# Side-chain changes in a nanobody against a thioredoxin-like protein

The site on this thioredoxin-like fold domain-containing protein from Methanosarcinales poses a mixed chemical problem. Its loops present tryptophan and methionine beside charged side chains and exposed backbone, so a binder must cover nonpolar surface while accommodating polar groups. No binding measurements enter this account, and all structures and effects are predictions.

Target sequence: MPKVTLVHADWCRLCPAASKLWKSLQSEYEFEYEEVDIDTEKGQELAGKHSIMGVPTTIIDDEVIYVGVPEKDEAVSMLS

Starting nanobody (VHH, 121 residues): DVQLVESGGGLVQPGGSLRLSCAASGFTLRDYAMGWFRQAPGKEREFIGTILAEDGRTWYAVSEKGRFTISRDNSKNTLYLQMNSLRPEDTAVYYCARSDEDYNIANAAYWGQGTLVTVSS

The two are predicted to dock like this:
């Protein structure tokens, strides 16, 4: 079962759209989901580990898969 | 025409400091996410850090945190990279870049020509 981590921020106007998309997919698909604020200690650790270059960023199974707000069909394809 | 011109590179001793500049023309610098990258000989291009449009929030690759600082002077339309405590492994060509996306430098569309920094005893 894939684990999806969304790295986001309060000041990021695009991040709510990414959050809404992933949350809506949980009713249709099986995956673990968490959101991590980039300004927190955990968010800074993820940003360094993965060399995150923007928000929102989608990490699946410890690998950066997408930066930005994906389309639904793109997000579904990432769940393999 | 969008142009980015890096300057300020050169030879510096280990432990030294250097400030790089990126003069932007053809656009208003604070309207775009900007970033600094570097490429050492034989290596892939490496992300250093980014400064966001508008509020100027920054973040950095962990290996560079605390040594490098990104800033900008919007009145001069110029981006800066202050590098402190330089080491031989910081030797690289340094590039500035502009993204067309608000919060994302990963797909930068515009790049400068680069400025060479050599850290050698």
């Amino acid at each position: 079962m894939p684990k999806v981590t969304l790295v986001h921020a309060d000041w990021c106007r695009l991040c709510p759209a990414a959050s809404k998309l992933w949350k809506s997919l949980q009713s249709e698909y099986e995956f673990e989901y968490e959101e991590v604020d980039i300004d927190t200690e955990k968010g800074q650790e993820l940003a360094g580990k993965h060399s995150i270059m923007g928000v929102p960023t989608t990490i699946i199974d410890d690998e950066v898969i997408y930066v930005g707000v994906p389309e639904k069909d793109e997000a579904v394809s990432m769940l393999s | 025409d969008v142009q980015l011109v890096e300057s300020g590179g050169g030879l510096v001793q280990p432990g030294g400091s250097l400030r790089l500049s990126c003069a932007a023309s053809g656009f208003t610098l604070r309207d775009y996410a900007m970033g600094w990258f570097r490429q050492a000989p034989g290596k892939e291009r490496e992300f250093i850090g980014t400064i966001l449009a508008e509020d100027g929030r920054t973040w950095y690759a962990v290996s560079e945190k605390g040594r490098f600082t990104i800033s900008r002077d919007n009145s001069k339309n110029t981006l800066y990279l202050q590098m402190n405590s330089l080491r031989p492994e910081d030797t690289a060509v340094y590039y500035c870049a502009r993204s067309d996306e608000d919060y994302n430098i990963a797909n930068a569309a515009y790049w400068g020509q680069g400025t060479l920094v050599t850290v050698s005893s």

Numbering is sequential along each chain and follows no antibody scheme. Each step changed the reference, meaning the best binder design so far, and was compared with it.

## Step 1

Introducing Leu52→Phe and Ala106→Arg lowered predicted affinity. Binder Leu52, in CDR2, had rested against target Trp11, and Ala106, in CDR3, against target Met53. The variant could not be placed reliably, so crowding by the larger side chains remained only a possibility.

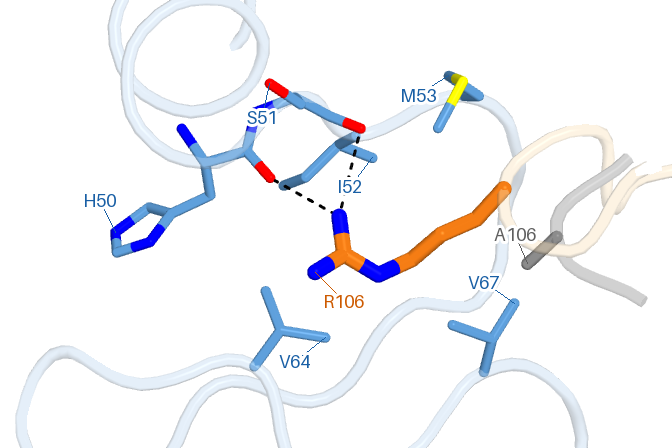
Ala106→Arg is shown near target Ile52, Met53 and Val67, with the old side chain gray, the new one orange and target residues blue. Dashes in these pictures mark polar contacts in a single prediction; only those that persist from model to model count as bonds in the text.

## Step 2

The outcome of Trp59→His and Ala106→Phe was a predicted loss of binding. In CDR2, Trp59 had covered target Trp11, Ile38, Met53 and Gly54 and hydrogen-bonded to the backbone of target Ile52. Histidine offers less nonpolar surface, but no dependable structure emerged to test that explanation.

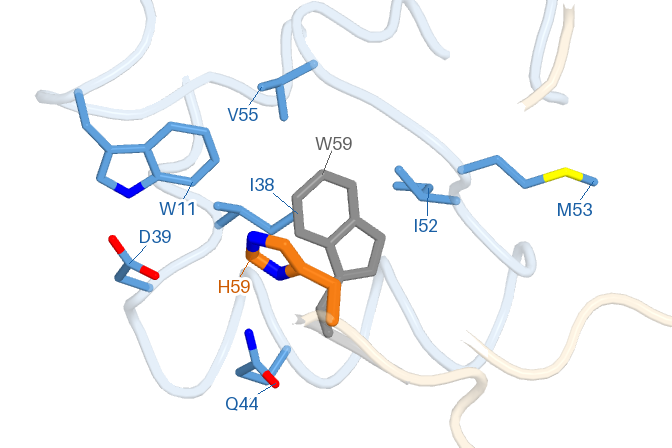
Trp59→His is overlaid on the earlier design's pose, near target Trp11, Ile38 and Ile52.

## Step 3

Leu52→Val, Asp102→Lys and Ala109→Glu together greatly improved predicted affinity, and the variant became the reference. Binder Val52 kept the contact with target Trp11. In CDR3, Lys102 brought a like charge near target Arg13, and position 109 still made no lasting contact.

Elsewhere, binder Trp59 gained target Ala47 and binder Asn104 gained target Gly54, while binder Tyr103 lost its packing on target Arg13 and its bond to that residue's backbone. The smaller valine may have let the loops settle differently, but the contacts did not clearly explain so large a gain.

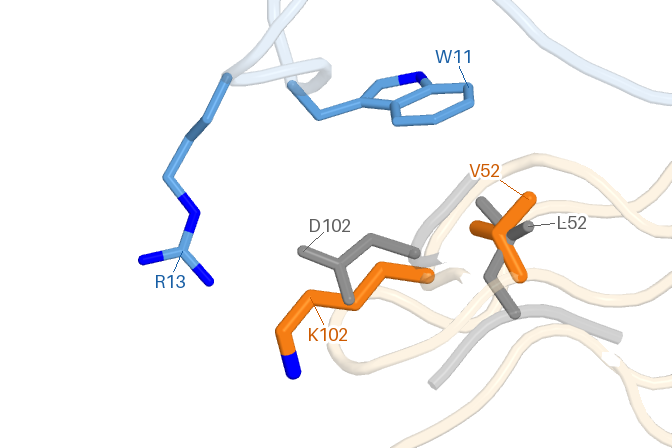
Leu52→Val and Asp102→Lys are shown with target Trp11 and Arg13.

## Step 4

With Val52→Leu and Glu101→Asp, modelled binding came out far weaker than for the reference, and the binder's placement was uncertain. Glu101, in CDR3, had made no steady target contact. This suggested that leucine suited target Trp11 less well than valine, although an effect of Asp101 on loop shape remained possible.

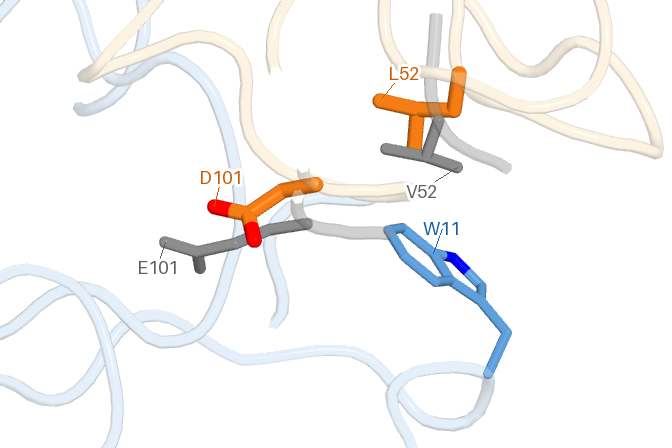
Val52→Leu and Glu101→Asp are shown with target Trp11.

## Step 5

Introducing Asp55→Met and Arg57→Val into CDR2 left predicted affinity about the same, and neither was carried forward. Met55 lay against target Trp11, which aspartate had only grazed. Val57 still touched that ring but lacked arginine's salt bridge to target Asp39. Either the bridge contributed little or the added packing offset its loss.

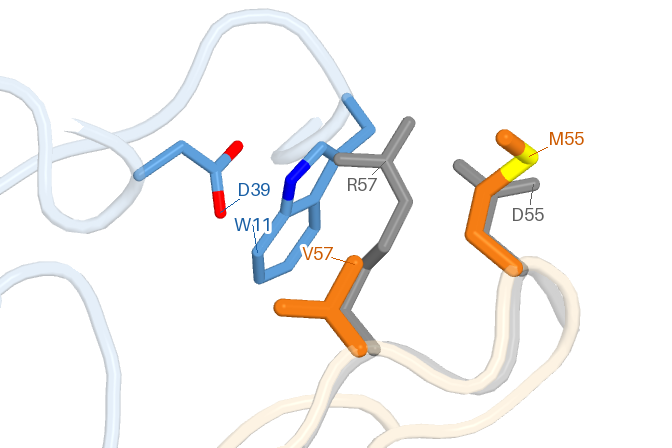
Arg57→Val and Asp55→Met are shown with target Trp11 and Asp39.

## Step 6

The outcome of Asp55→Ser, Asn104→Tyr and Ala106→Tyr was a loss of computed binding. Binder Ser55 remained marginal to the interface, and Tyr104 added target Gly68 to its existing contacts. Binder Tyr106 met target Val67, whereas alanine had met target Met53. Losing that small side chain's fit may have outweighed the new packing.

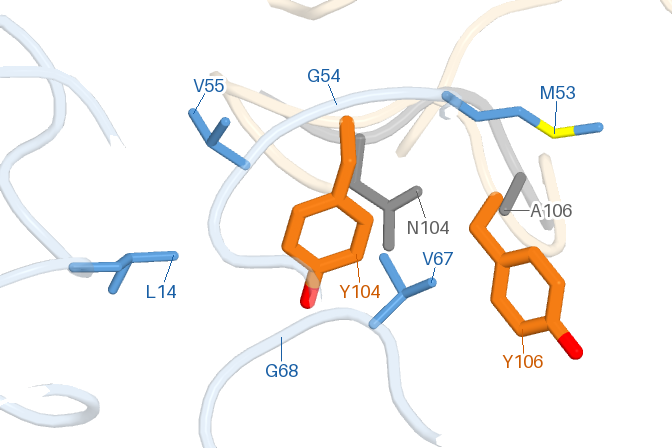
Asn104→Tyr and Ala106→Tyr are shown with target Met53, Gly54, Val67 and Gly68.

## Step 7

Arg57→Tyr with Tyr103→Gln sharply weakened predicted affinity. In CDR3, Tyr103 had contacted target Trp11, Cys12, Leu14 and Val55 and hydrogen-bonded to target Arg13. No trustworthy pose was obtained, but removing this ring along with the salt bridge from binder Arg57 was a plausible cause.

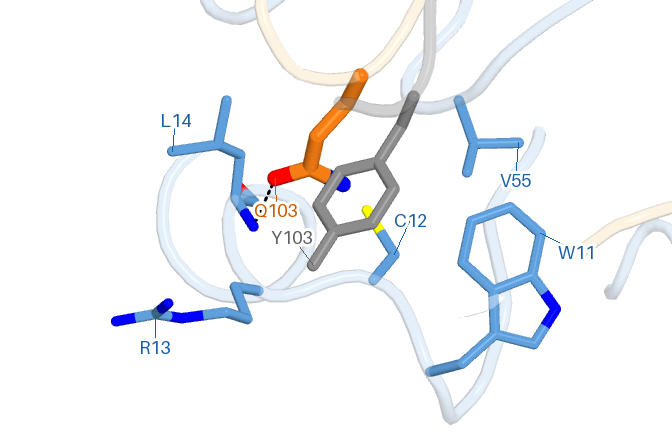
Tyr103→Gln is shown with target Trp11, Cys12, Arg13, Leu14 and Val55.

## Step 8

With Thr58→Asn, Trp59→Leu and Ala106→Ile, predicted binding came out weaker than for the reference. Binder Leu59 reached only target Ile38 and had no indole NH to bond to the target backbone, which probably contributed. Binder position 58 stayed out of steady contact, and Ile106 added target Val67 without rescuing the variant.

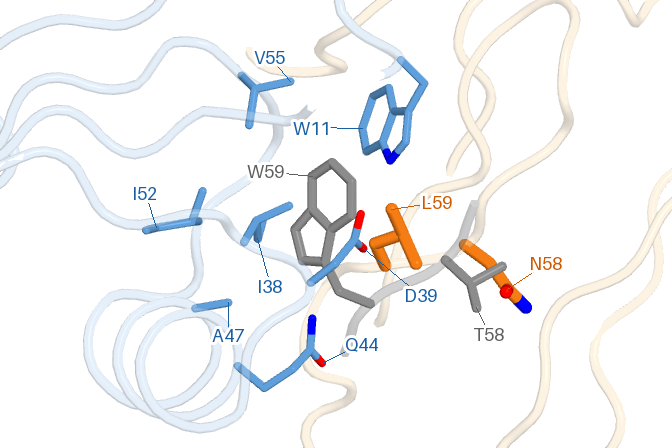
Trp59→Leu and Thr58→Asn are shown with target Trp11, Ile38, Ala47 and Ile52.

## Step 9

Introducing Arg57→Trp and Trp59→Val lowered computed affinity. Binder Trp57 touched target Trp11 but formed no salt bridge. Val59 retained target Trp11 and Ile38 while losing target Ala47, Gly54 and the bond to the target backbone. New hydrogen bonds from binder Asn104 to target Gly54 and Thr57 apparently did not compensate.

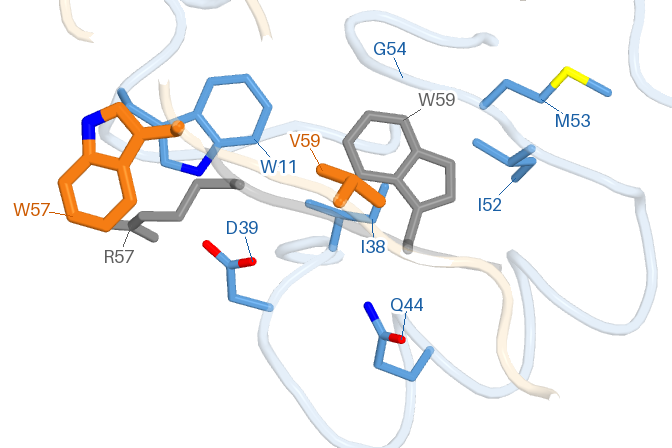
Trp59→Val and Arg57→Trp are shown with target Trp11, Ile38, Asp39 and Ile52.

## Step 10

The outcome of Arg30→Asp, Val52→Tyr and Ile105→Met was a loss of modelled binding. Position 30, in CDR1, made no lasting contact, and Met105, in CDR3, preserved the packing and backbone bond with target Met53.

Binder Tyr52 extended to target Gly54 and bonded to the backbone of target Met53, but binder Trp59 lost target Trp11 and its bond to target Ile52. The tyrosine may have gained its contacts at its neighbour's expense.

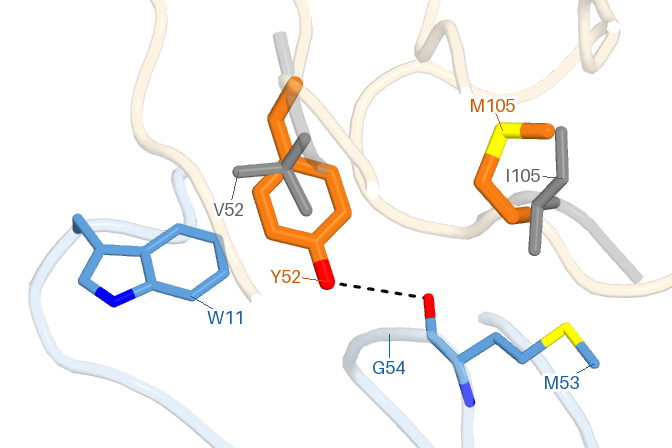
Val52→Tyr and Ile105→Met are shown with target Trp11, Met53 and Gly54.

## Step 11

Glu54→Asp with Tyr103→Val weakened predicted affinity. In CDR2, the shorter Asp54 lost glutamate's salt bridge to target Arg13. Binder Val103 kept target Trp11 and Val55, including the backbone pairing, but no longer reached target Cys12, Arg13 or Leu14. Either shortening could have accounted for the decline.

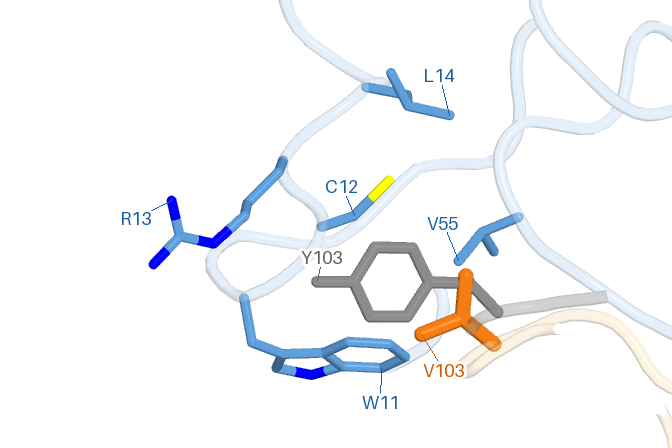
Tyr103→Val is shown with target Trp11, Cys12, Arg13, Leu14 and Val55.

## Step 12

With Val52→Ile and Glu54→Asp, computed binding came out weaker than for the reference. Binder Ile52 still lay on target Trp11, while Asp54 again failed to reach target Arg13. The missing salt bridge offered one explanation, though isoleucine's extra bulk could also have mattered.

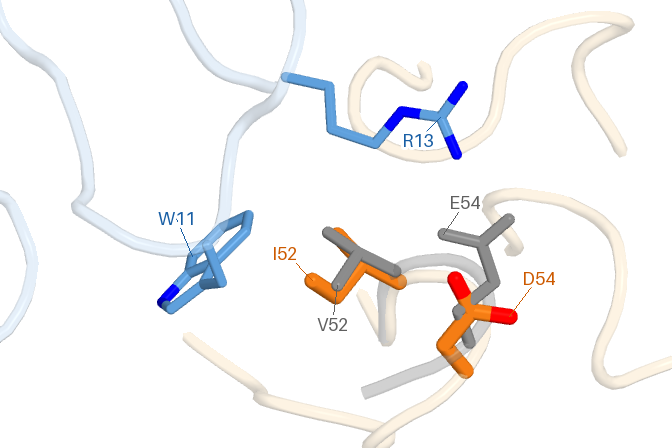
Val52→Ile and Glu54→Asp are shown with target Trp11 and Arg13.

## Step 13

Introducing Asp55→Pro and Lys102→Glu raised predicted affinity, and both passed into the new reference. Binder Pro55 set its nonpolar ring against target Trp11, which aspartate had scarcely touched. Glu102 replaced a like-charge approach to target Arg13 with a salt bridge. Both made chemical sense, but their contributions were not separated.

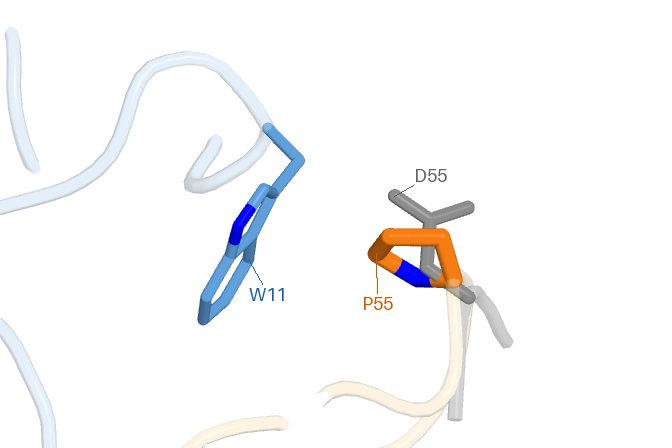
Asp55→Pro is shown with target Trp11.

## Step 14

The outcome of Arg57→Met, Thr58→Ala and Tyr103→Asp was a predicted loss of binding. Binder Met57 spread over target Trp11, Ile38 and Asp39 without a salt bridge, and Ala58 lost a glancing contact with target Gln44. Binder Asp103 kept its backbone pairing but gave up target Cys12, Arg13 and Leu14, suggesting that negative charge could not stand in for the ring.

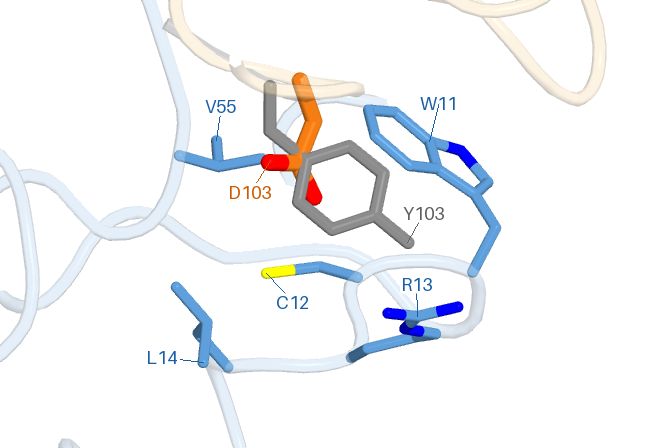
Tyr103→Asp is shown with target Trp11, Cys12, Arg13, Leu14 and Val55.

## Step 15

Pro55→Ala, Ile105→Tyr and Ala106→Ser together greatly weakened expected affinity. Binder Ile105 and Ala106 had both lain against target Met53, and Pro55 against target Trp11. Larger, more polar side chains may have suited the methionine poorly, but the modelled complex was too uncertain to tell.

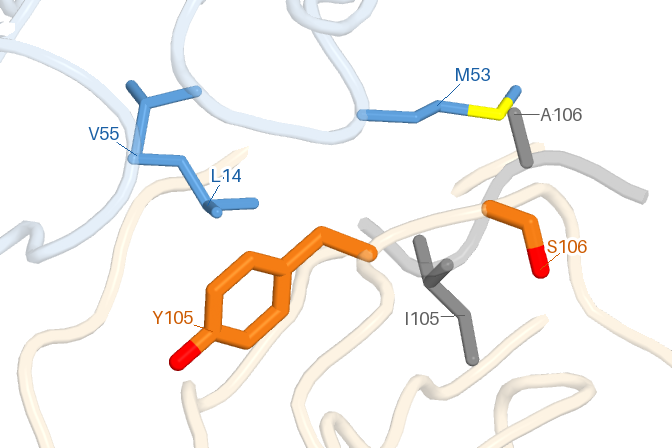
Ile105→Tyr and Ala106→Ser are overlaid on the earlier design's pose, near target Leu14, Met53 and Val55.

## Step 16

With Thr58→Asn and Tyr103→Ser, predicted binding came out far weaker than for the reference. Binder position 58 still only brushed target Gln44. Ser103 kept the backbone pairing with target Val55 and added a hydrogen bond there, but lost all of tyrosine's packing, the likelier source of the decline.

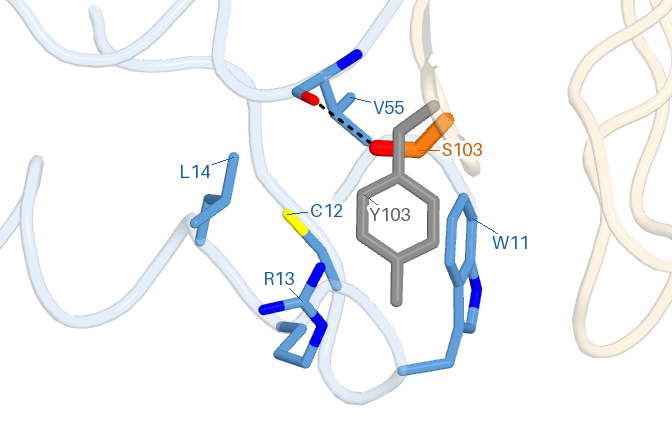
Tyr103→Ser is shown with target Trp11, Cys12, Arg13, Leu14 and Val55.

## Step 17

Introducing Val52→Tyr, Ile105→Phe and Ala106→Glu greatly lowered computed affinity. Aromatic bulk and a charge replaced aliphatic side chains that had faced target Trp11 and Met53. Crowding or charge burial may have followed, although no reliable arrangement was available to inspect.

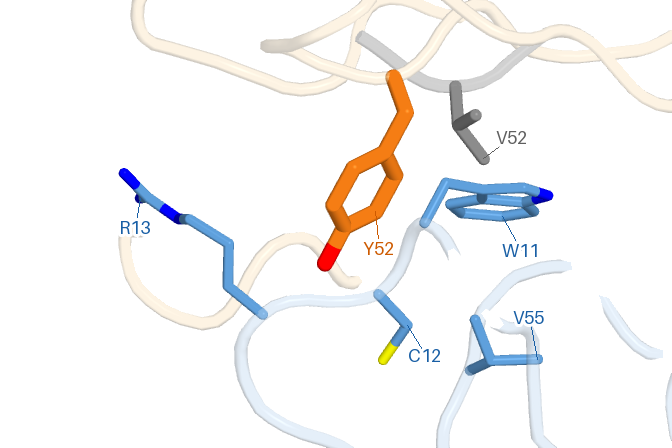
Val52→Tyr is shown with target Trp11, Cys12, Arg13 and Val55.

## Step 18

The outcome of Val52→Ile and Trp59→Phe was a large loss of predicted binding. Binder Ile52 retained target Trp11. Phe59 preserved much of the packing but lost target Ala47 and, lacking a donor, the bond to target Ile52. Framework Val62 also lost its backbone bond to target Gly48. An aromatic ring alone seemed insufficient, although the isoleucine may have shared responsibility.

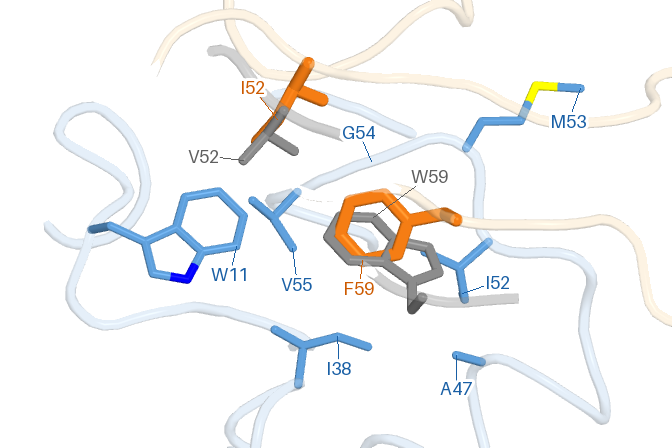
Trp59→Phe and Val52→Ile are shown with target Trp11, Ile38, Ala47 and Ile52.

## Step 19

Glu102→Trp with Ile105→Met sharply weakened modelled affinity. Binder Trp102 only skimmed target Arg13, without a salt bridge. Met105 kept its backbone bond to target Met53 but lost the packing. Methionine had retained that packing in step 10, so its fit appeared to depend on the surrounding residues.

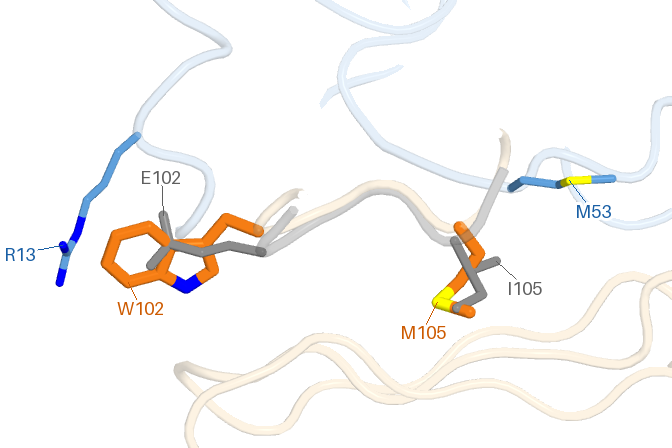
Ile105→Met and Glu102→Trp are shown with target Arg13 and Met53.

## Final design

The best design was the reference from step 13, with far stronger predicted binding than the start and an interface modelled with moderate confidence. Relative to the start, it carried Leu52→Val, Asp55→Pro, Asp102→Glu and Ala109→Glu.

Final sequence: DVQLVESGGGLVQPGGSLRLSCAASGFTLRDYAMGWFRQAPGKEREFIGTIVAEPGRTWYAVSEKGRFTISRDNSKNTLYLQMNSLRPEDTAVYYCARSDEEYNIANAEYWGQGTLVTVSS

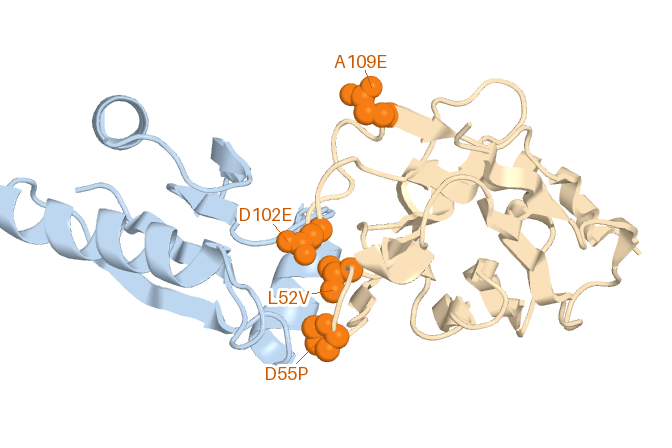
The final complex is shown with the target pale blue, the binder pale orange and side chains differing from the start as orange spheres.

## What the target wants from a binder

The predictions favored an interface carried by binder Trp59 and Tyr103, each combining broad aromatic packing with hydrogen bonding. Backbone pairing joined binder Tyr103 to target Val55 and binder Ile105 to target Met53. Around target Trp11, the preferred binder residues were compact Val52 and Pro55, alongside Arg57, whose salt bridge appeared replaceable in one variant. Target Arg13 was best matched by binder Glu102, and target Met53 by nonpolar Ile105, small Ala106 and framework Phe47.

The predictions disfavored variants that replaced binder Trp59, Tyr103 or Ile105, put anything larger than valine at position 52 or alanine at 106, or shortened Glu54. Because changes always came in groups, these preferences remained inferences from recurring patterns.